User: The target is a YafQ family toxin from a type II toxin-antitoxin system of Olsenella, possibly just one domain of it. The binder is an antibody Fv.

Target: MYRLSRTGQFDRDVKACLKRRWEGEALREAIAELANSDVTPIDARMRPHALSGEWKGYRAIHVPSKKLPPKDKWVLVYRVRGSELQLVRTGSHQIYQMK

Starting design: VH: QVQLVQSGAEVKKPGSSVKVSCKASGGTFSDLNISWVRQAPGQGLEWMGWIDLKFDVTNYAQKFQGRVIITADESSNTAYMELNSLKSEDTAVYYCAKSYLIFDSSTGFQTHVGIDIWGQGTMVTVSS VL: DIVLTQTPLSLPVSLGDQASISCRSSQSLLDSNGNDYLHWYLQKPGQSPKLLIYKASNRFSGVPDRFSGSGSGTDFTLKISRVEAEDLGVYFCSQEDKGPRATFGAGTKLELK

The two are predicted to dock like this:
Amino acid sequence: MYRLSRTGQFDRDVKACLKRRWEGEALREAIAELANSDVTPIDARMRPHALSGEWKGYRAIHVPSKKLPPKDKWVLVYRVRGSELQLVRTGSHQIYQMK
Amino acid sequence: QVQLVQSGAEVKKPGSSVKVSCKASGGTFSDLNISWVRQAPGQGLEWMGWIDLKFDVTNYAQKFQGRVIITADESSNTAYMELNSLKSEDTAVYYCAKSYLIFDSSTGFQTHVGIDIWGQGTMVTVSS
Amino acid sequence: DIVLTQTPLSLPVSLGDQASISCRSSQSLLDSNGNDYLHWYLQKPGQSPKLLIYKASNRFSGVPDRFSGSGSGTDFTLKISRVEAEDLGVYFCSQEDKGPRATFGAGTKLELK
């Protein structure tokens, strides 16, 4: 299991997602799966992928919400460094334009 | 400053269960990572398991897997450790403890590393 | 699981002595970022453990500078430059190489001769 780390911006992103009534349990479950991804591959439903451009070196998943937000609208940006899984950003695809 | 206050000492019979409480104050409960660590009389420290309260992620030591359940109640700022099928070898002081949250100013990341605040301990005696 | 071996298990000293405690890990604790997730604790008689050193060499807040941690990978050392009466007790090393999953060394009892 990776050691989880996060920024203040990630925490603010989570608060914004929850204020929009996005399904917090879906996020929690996705993060739990990420934490275990050193031994268990991430489920293909989350569509893990590498990012490019100004996000080079980062990865993203889609948080598998049931209803809110609609399918594929919730992304989570992370990076693995050593034994640490770094939670960077989460929200709509607009987070890719907000460094 | 976070403080951890545990429930009082307990005497149990073999085969029973114990549930120790750990009430946190002086911080944001959901930001805590809580470990449970026990110490048999005259012995060393033994890590039992852990909970990340923000993401509700748990991990248990293999020795206790299937016997230990770690839970939390945010409304009361209290974490719990339940140990089932007690044996005389489970006689120990049980500690709850929180991870040290360190901030890396060069990267902006914060990570839980080690244990900085310990509860006072709860003696659990298992005897017939 | 990662095993931590502490030596010595008992360390008799006189006040003012230097003291050195070893912790050896069965696997390297050094990650690819250069971090060693090895920590040191002191447990005084009748008390809960207290954090002294985190990540091999970082003194915790309020810990006197006579305490220092060193080492990397598999071999780690805690040094006390001048032992004081308040330093007596049992010292434990601990590792967190695999995230939340931790183990402790058996402890080293620092005691008066």

Where is the site?

Advisor: It spans the target's N-terminal segment, a helix around I31 and A32, and the strands and turn from R81 to L87. All structures and outcomes here are computed, not measured. Binder residues carry VH or VL, target residues have no prefix, and numbering is sequential along each chain.

User: What does VH F109→L/VL D31→K do?

Advisor: The pair is strongly disfavored by the calculation. Initially, VH F109 lies against S5, R6, T7, Q86 and V88, while VL D31 rests on G82. The variant has no reliable pose, so contacts cannot show which mutation is responsible. The starting design remains the template.

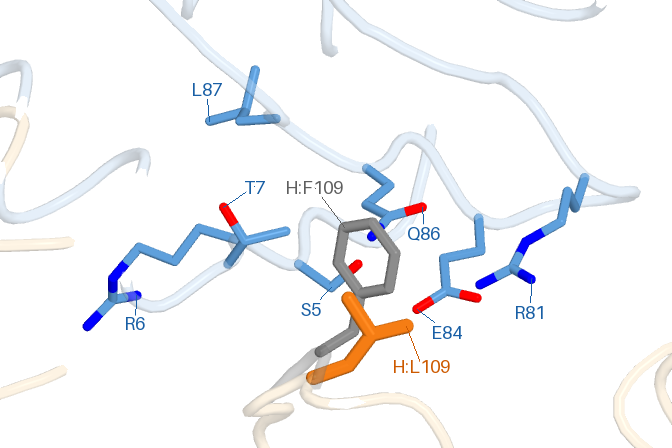
VH F109→L near S5, R6, T7 and Q86, with the old side chain gray, the new one orange and target residues blue. Here and below, any dashes link polar atoms that lie close in one sampled model; the text follows the consensus of the predictions, so the two can differ.

User: And VH F103→Y/VH F109→L?

Advisor: This is predicted to be beneficial and becomes the template. VH L109 keeps S5, R6 and Q86 but gives up T7 and V88, and neither ring at VH 103 makes steady target contact. VL D31 gains packing against S83, while VH Q110 loses its packing against R6. Neither mutation can take sole credit, but leucine's acceptance here casts suspicion on the lysine in the previous step.

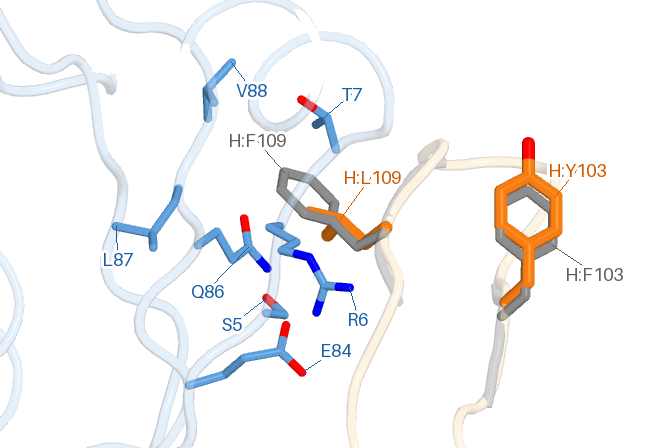
VH F103→Y/VH F109→L, with S5, R6, T7, Q86 and V88.

User: What about VL Y37→G?

Advisor: The predicted effect is strongly negative. The tyrosine lies against R3, and with glycine the complex cannot be placed confidently. Removing the ring probably takes away a supporting surface for the long arginine side chain.

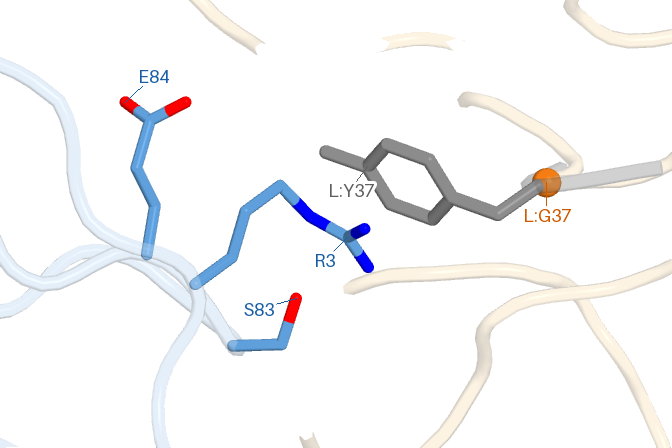
VL Y37→G laid onto the earlier design's pose, beside R3, S83 and E84.

User: How does VL D31→T fare?

Advisor: It is predicted to be highly deleterious. Aspartate nestles against G82 and S83 and hydrogen-bonds to the S83 backbone, whereas threonine holds no steady contact. New hydrogen bonds from VL N33 to E84 and from the VL D97 backbone to S83 do not compensate. The turn seems to suit a short carboxylate.

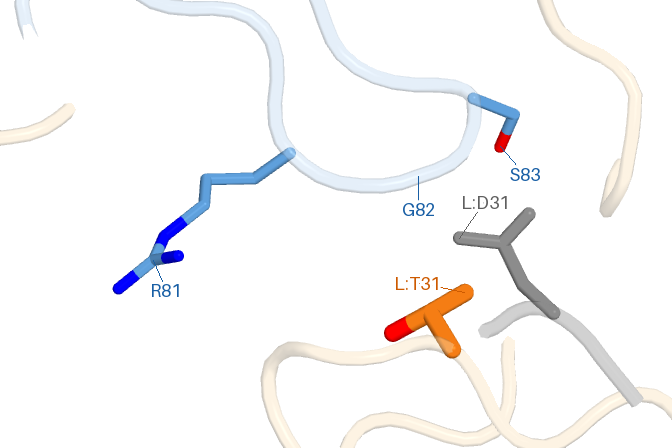
VL D31→T beside R81, G82 and S83.

User: What happens with VH D31→E/VL Y37→I?

Advisor: The calculation disfavors it. The longer VH glutamate turns a marginal contact with R6 into a salt bridge, but VL I37 only grazes R3. VL D31 leaves G82 and S83 for a salt bridge with R3, and VL N33 bonds to E84. The lost packing may outweigh the new polar contacts, though this step isolates neither mutation.

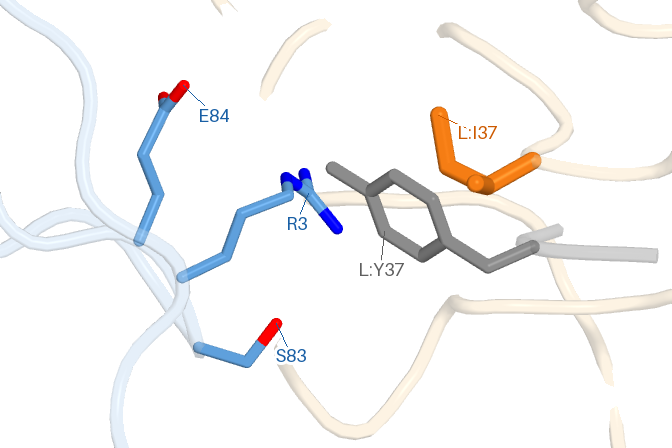
VL Y37→I beside R3, S83 and E84.

User: And VH F55→V/VL G99→Y?

Advisor: Their predicted effect is strongly negative. VH F55 reaches L4, R6, F10, I31 and L87, while valine retains only I31. VL Y99 replaces glycine's faint contacts with packing against R3 and a backbone hydrogen bond to M1. Meanwhile VH V57 loses M1, and VL D31 loses G82 and its S83 bond. Underfilling a largely hydrophobic patch is a plausible cause, but the tyrosine may contribute.

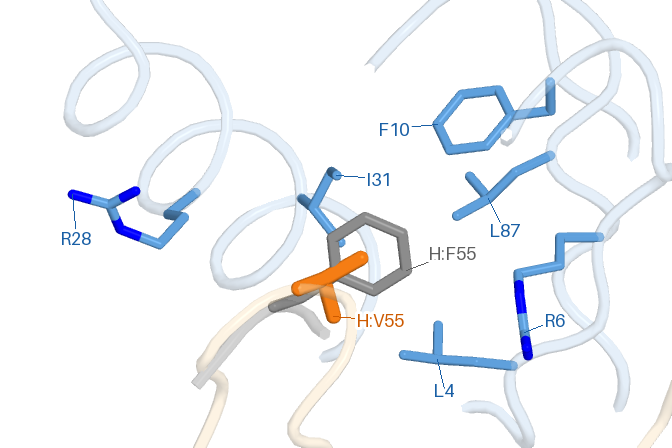
VH F55→V among L4, R6, F10, I31 and L87.

User: What does VL D97→Y change?

Advisor: It is predicted to be neutral, and the template stays. Aspartate only brushes R3, and tyrosine only brushes R3 and S83, so the added bulk apparently finds little to engage.

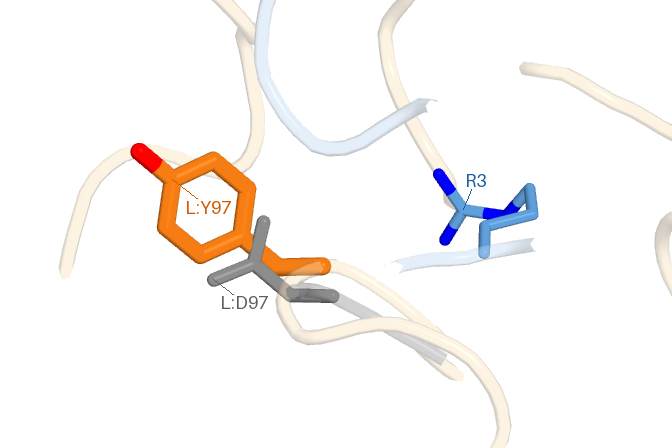
VL D97→Y near R3.

User: How about VH V57→L?

Advisor: The calculation favors it, and it joins the template. Valine contacts M1 and A32, leucine keeps only A32, and VH N59 also loses M1. The longer side chain may sit more comfortably against the helix, but the contacts alone do not explain the gain.

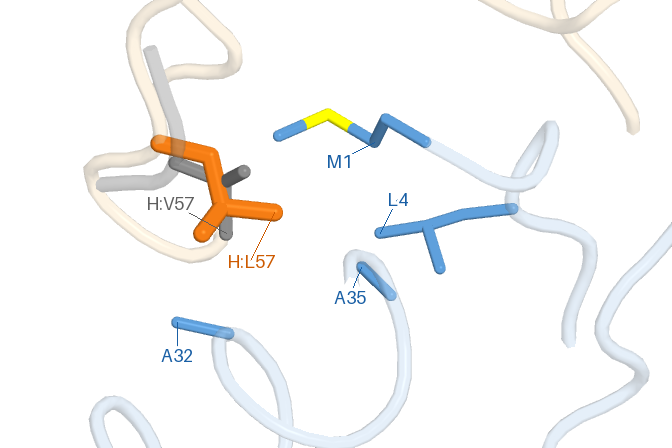
VH V57→L with M1, L4, A32 and A35.

User: What comes of VH L109→I/VL Y37→I?

Advisor: This step is predicted to be highly deleterious. VH I109 keeps Q86 but loses S5 and R6, and VL I37 scarcely reaches R3. VH W50 also loses M1, and VL D31 loses G82 and its S83 bond. Isoleucine branches close to the backbone, which may fit both sites poorly, although their shares cannot be separated.

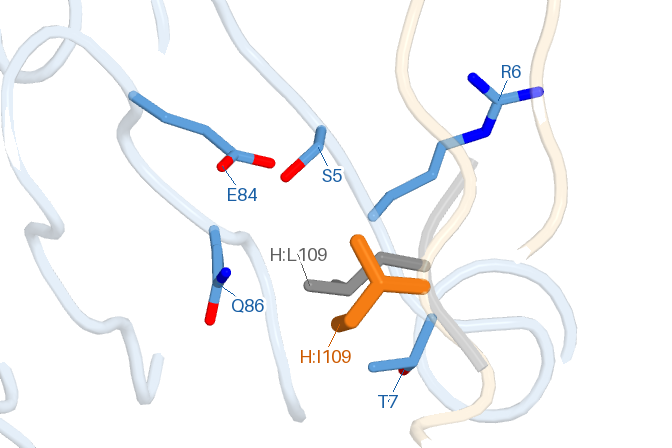
VH L109→I beside S5, R6 and Q86.

User: And VH D56→I?

Advisor: The predicted effect is neutral, so it is not carried forward. Isoleucine leans on R28, which aspartate hardly meets. The new packing may merely offset the loss of a negative charge near arginine.

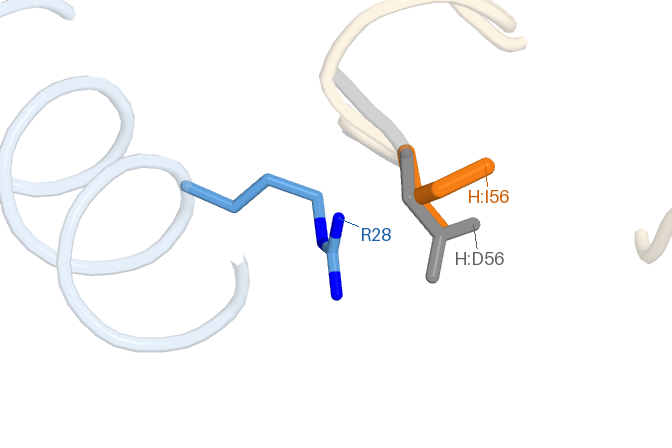
VH D56→I beside R28.

User: What does VH W50→Q do?

Advisor: Its predicted effect is positive, and the template takes it up. Tryptophan rests against M1, whereas glutamine has no steady target contact, and VH N59 regains M1. Removing the bulky ring may let the target's N-terminus settle better.

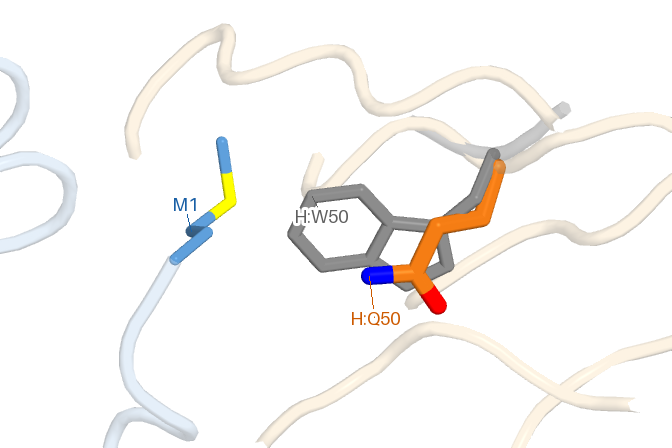
VH W50→Q near M1.

User: How does VL Y37→F compare?

Advisor: It is disfavored by the calculation. In this template, tyrosine both supports R3 and hydrogen-bonds to it, while phenylalanine preserves only the packing. VL D31 loses G82 and S83, although the VL D97 backbone gains bonds to R3 and S83. The hydroxyl appears to matter, perhaps also for positioning the surrounding loop.

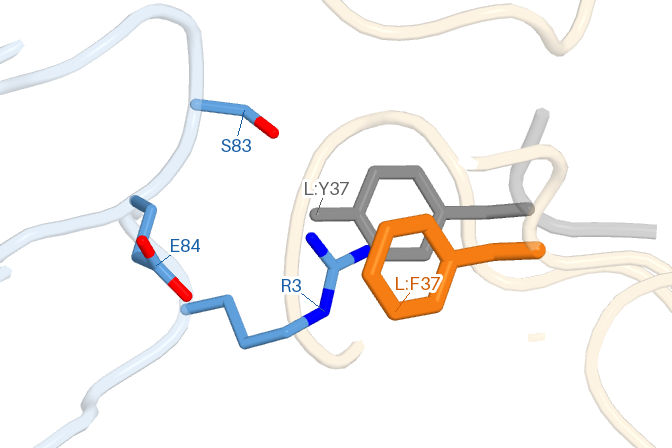
VL Y37→F beside R3, S83 and E84.

User: What about VH L53→A?

Advisor: This mutation is predicted to be neutral and is not kept. Neither side chain steadily touches the target. Elsewhere, VH F55 gains contact with R6 and VH T111 loses its bond to E84, changes that may cancel.

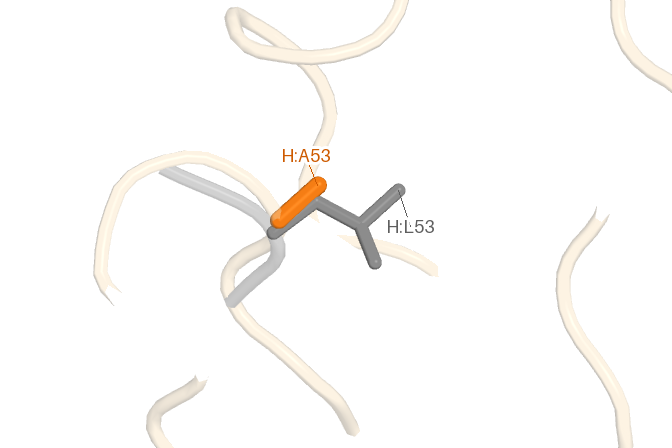
VH L53→A, with no target residue close enough to be drawn.

User: And VL Y37→E?

Advisor: The calculation strongly disfavors it. Glutamate still lies against R3 and replaces the hydrogen bond with a salt bridge, while the VL D97 backbone bonds to S83. Yet VL D31 again lets go of G82 and S83. Complementary charge seems a poor substitute for tyrosine's ring and hydroxyl together.

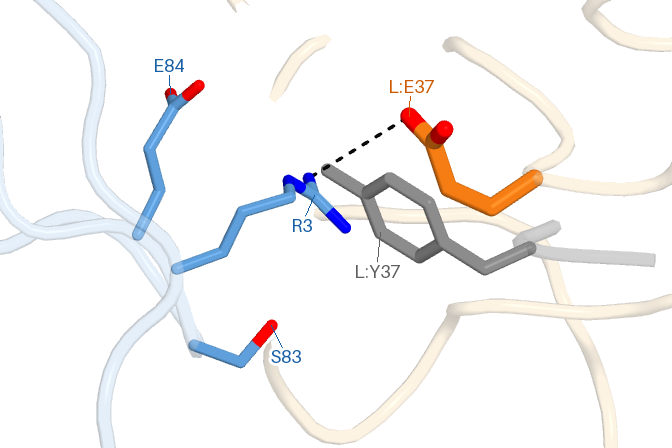
VL Y37→E beside R3, S83 and E84.

User: What follows from VH Y100→D/VH H112→Y?

Advisor: The pair is predicted to be deleterious. VH 100 has no steady target contact either way. VH H112 skims R3, L4 and R6, and its replacement skims only R6. VH L57 gains L4 and VH Q110 bonds to D11, but VL Y37 loses its hydrogen bond to R3. That loss suggests an indirect cost, attributable to neither mutation alone.

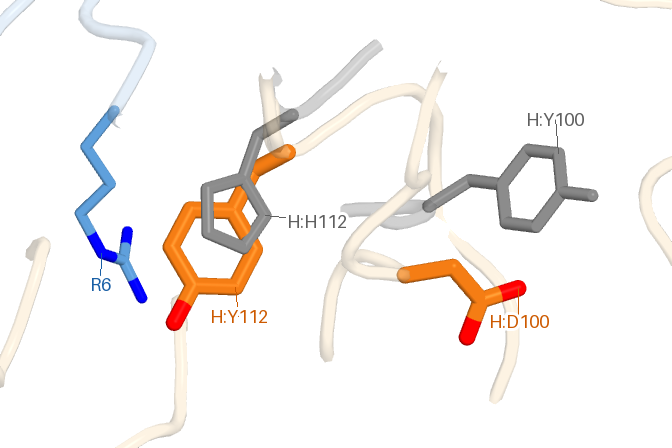
VH Y100→D/VH H112→Y, with R6.

User: And VL E96→Y/VL G99→A?

Advisor: The predicted effect is neutral, leaving the template unchanged. Both original residues bond to R3 through their backbones, whereas the tyrosine barely reaches it and the alanine has no steady contact. VH T111 trades its R3 packing and E84 bond for a bond to R3, and VL D31 loses G82. VH F55 gains R6 and VH Q110 bonds to D11, which may balance the losses.

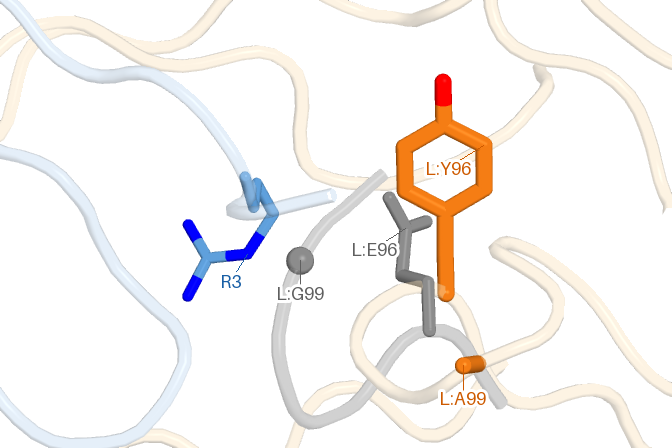
VL E96→Y/VL G99→A near R3, with the old binder laid onto the new pose.

User: Which design comes out best overall?

Advisor: The one carrying VH W50→Q/VH V57→L/VH F103→Y/VH F109→L, with VL unchanged. The calculation strongly favors it over the start, and its interface is confidently predicted.

Final design: VH: QVQLVQSGAEVKKPGSSVKVSCKASGGTFSDLNISWVRQAPGQGLEWMGQIDLKFDLTNYAQKFQGRVIITADESSNTAYMELNSLKSEDTAVYYCAKSYLIYDSSTGLQTHVGIDIWGQGTMVTVSS VL: DIVLTQTPLSLPVSLGDQASISCRSSQSLLDSNGNDYLHWYLQKPGQSPKLLIYKASNRFSGVPDRFSGSGSGTDFTLKISRVEAEDLGVYFCSQEDKGPRATFGAGTKLELK

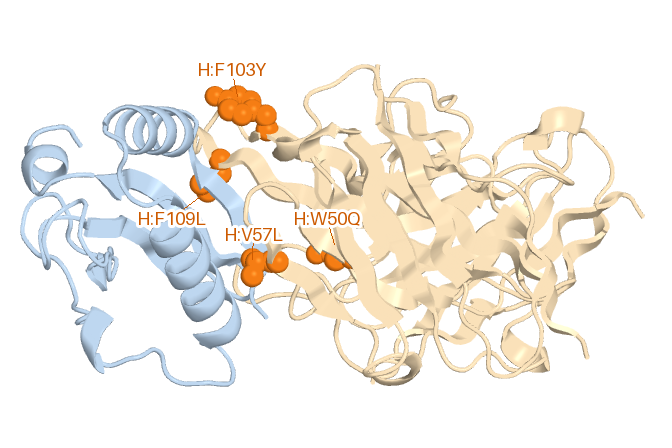
The whole final complex, with the target pale blue, the binder pale orange and side chains that differ from the start as orange spheres.

User: What does this target want from a binder?

Advisor: The predictions most clearly favor tyrosine at VL 37, offering R3 a ring and a hydroxyl, and aspartate at VL 31 against G82 and S83. On evidence from paired mutations, they also favor a large hydrophobic ring at VH 55 over L4, F10, I31 and L87, and leucine at VH 109 against S5, R6 and Q86. VH Q110's backbone bond to R6 and VH T111's bond to E84 add to the modelled interface, though neither position is varied. Near A32 and M1, leucine is preferred to valine at VH 57, and glutamine to tryptophan at VH 50.

The predictions argue against replacing VL Y37 or VL D31 and, less certainly, against shrinking VH F55 or putting isoleucine at VH 109. They do not reward new salt bridges that come at the cost of the fit around R3, G82 and S83.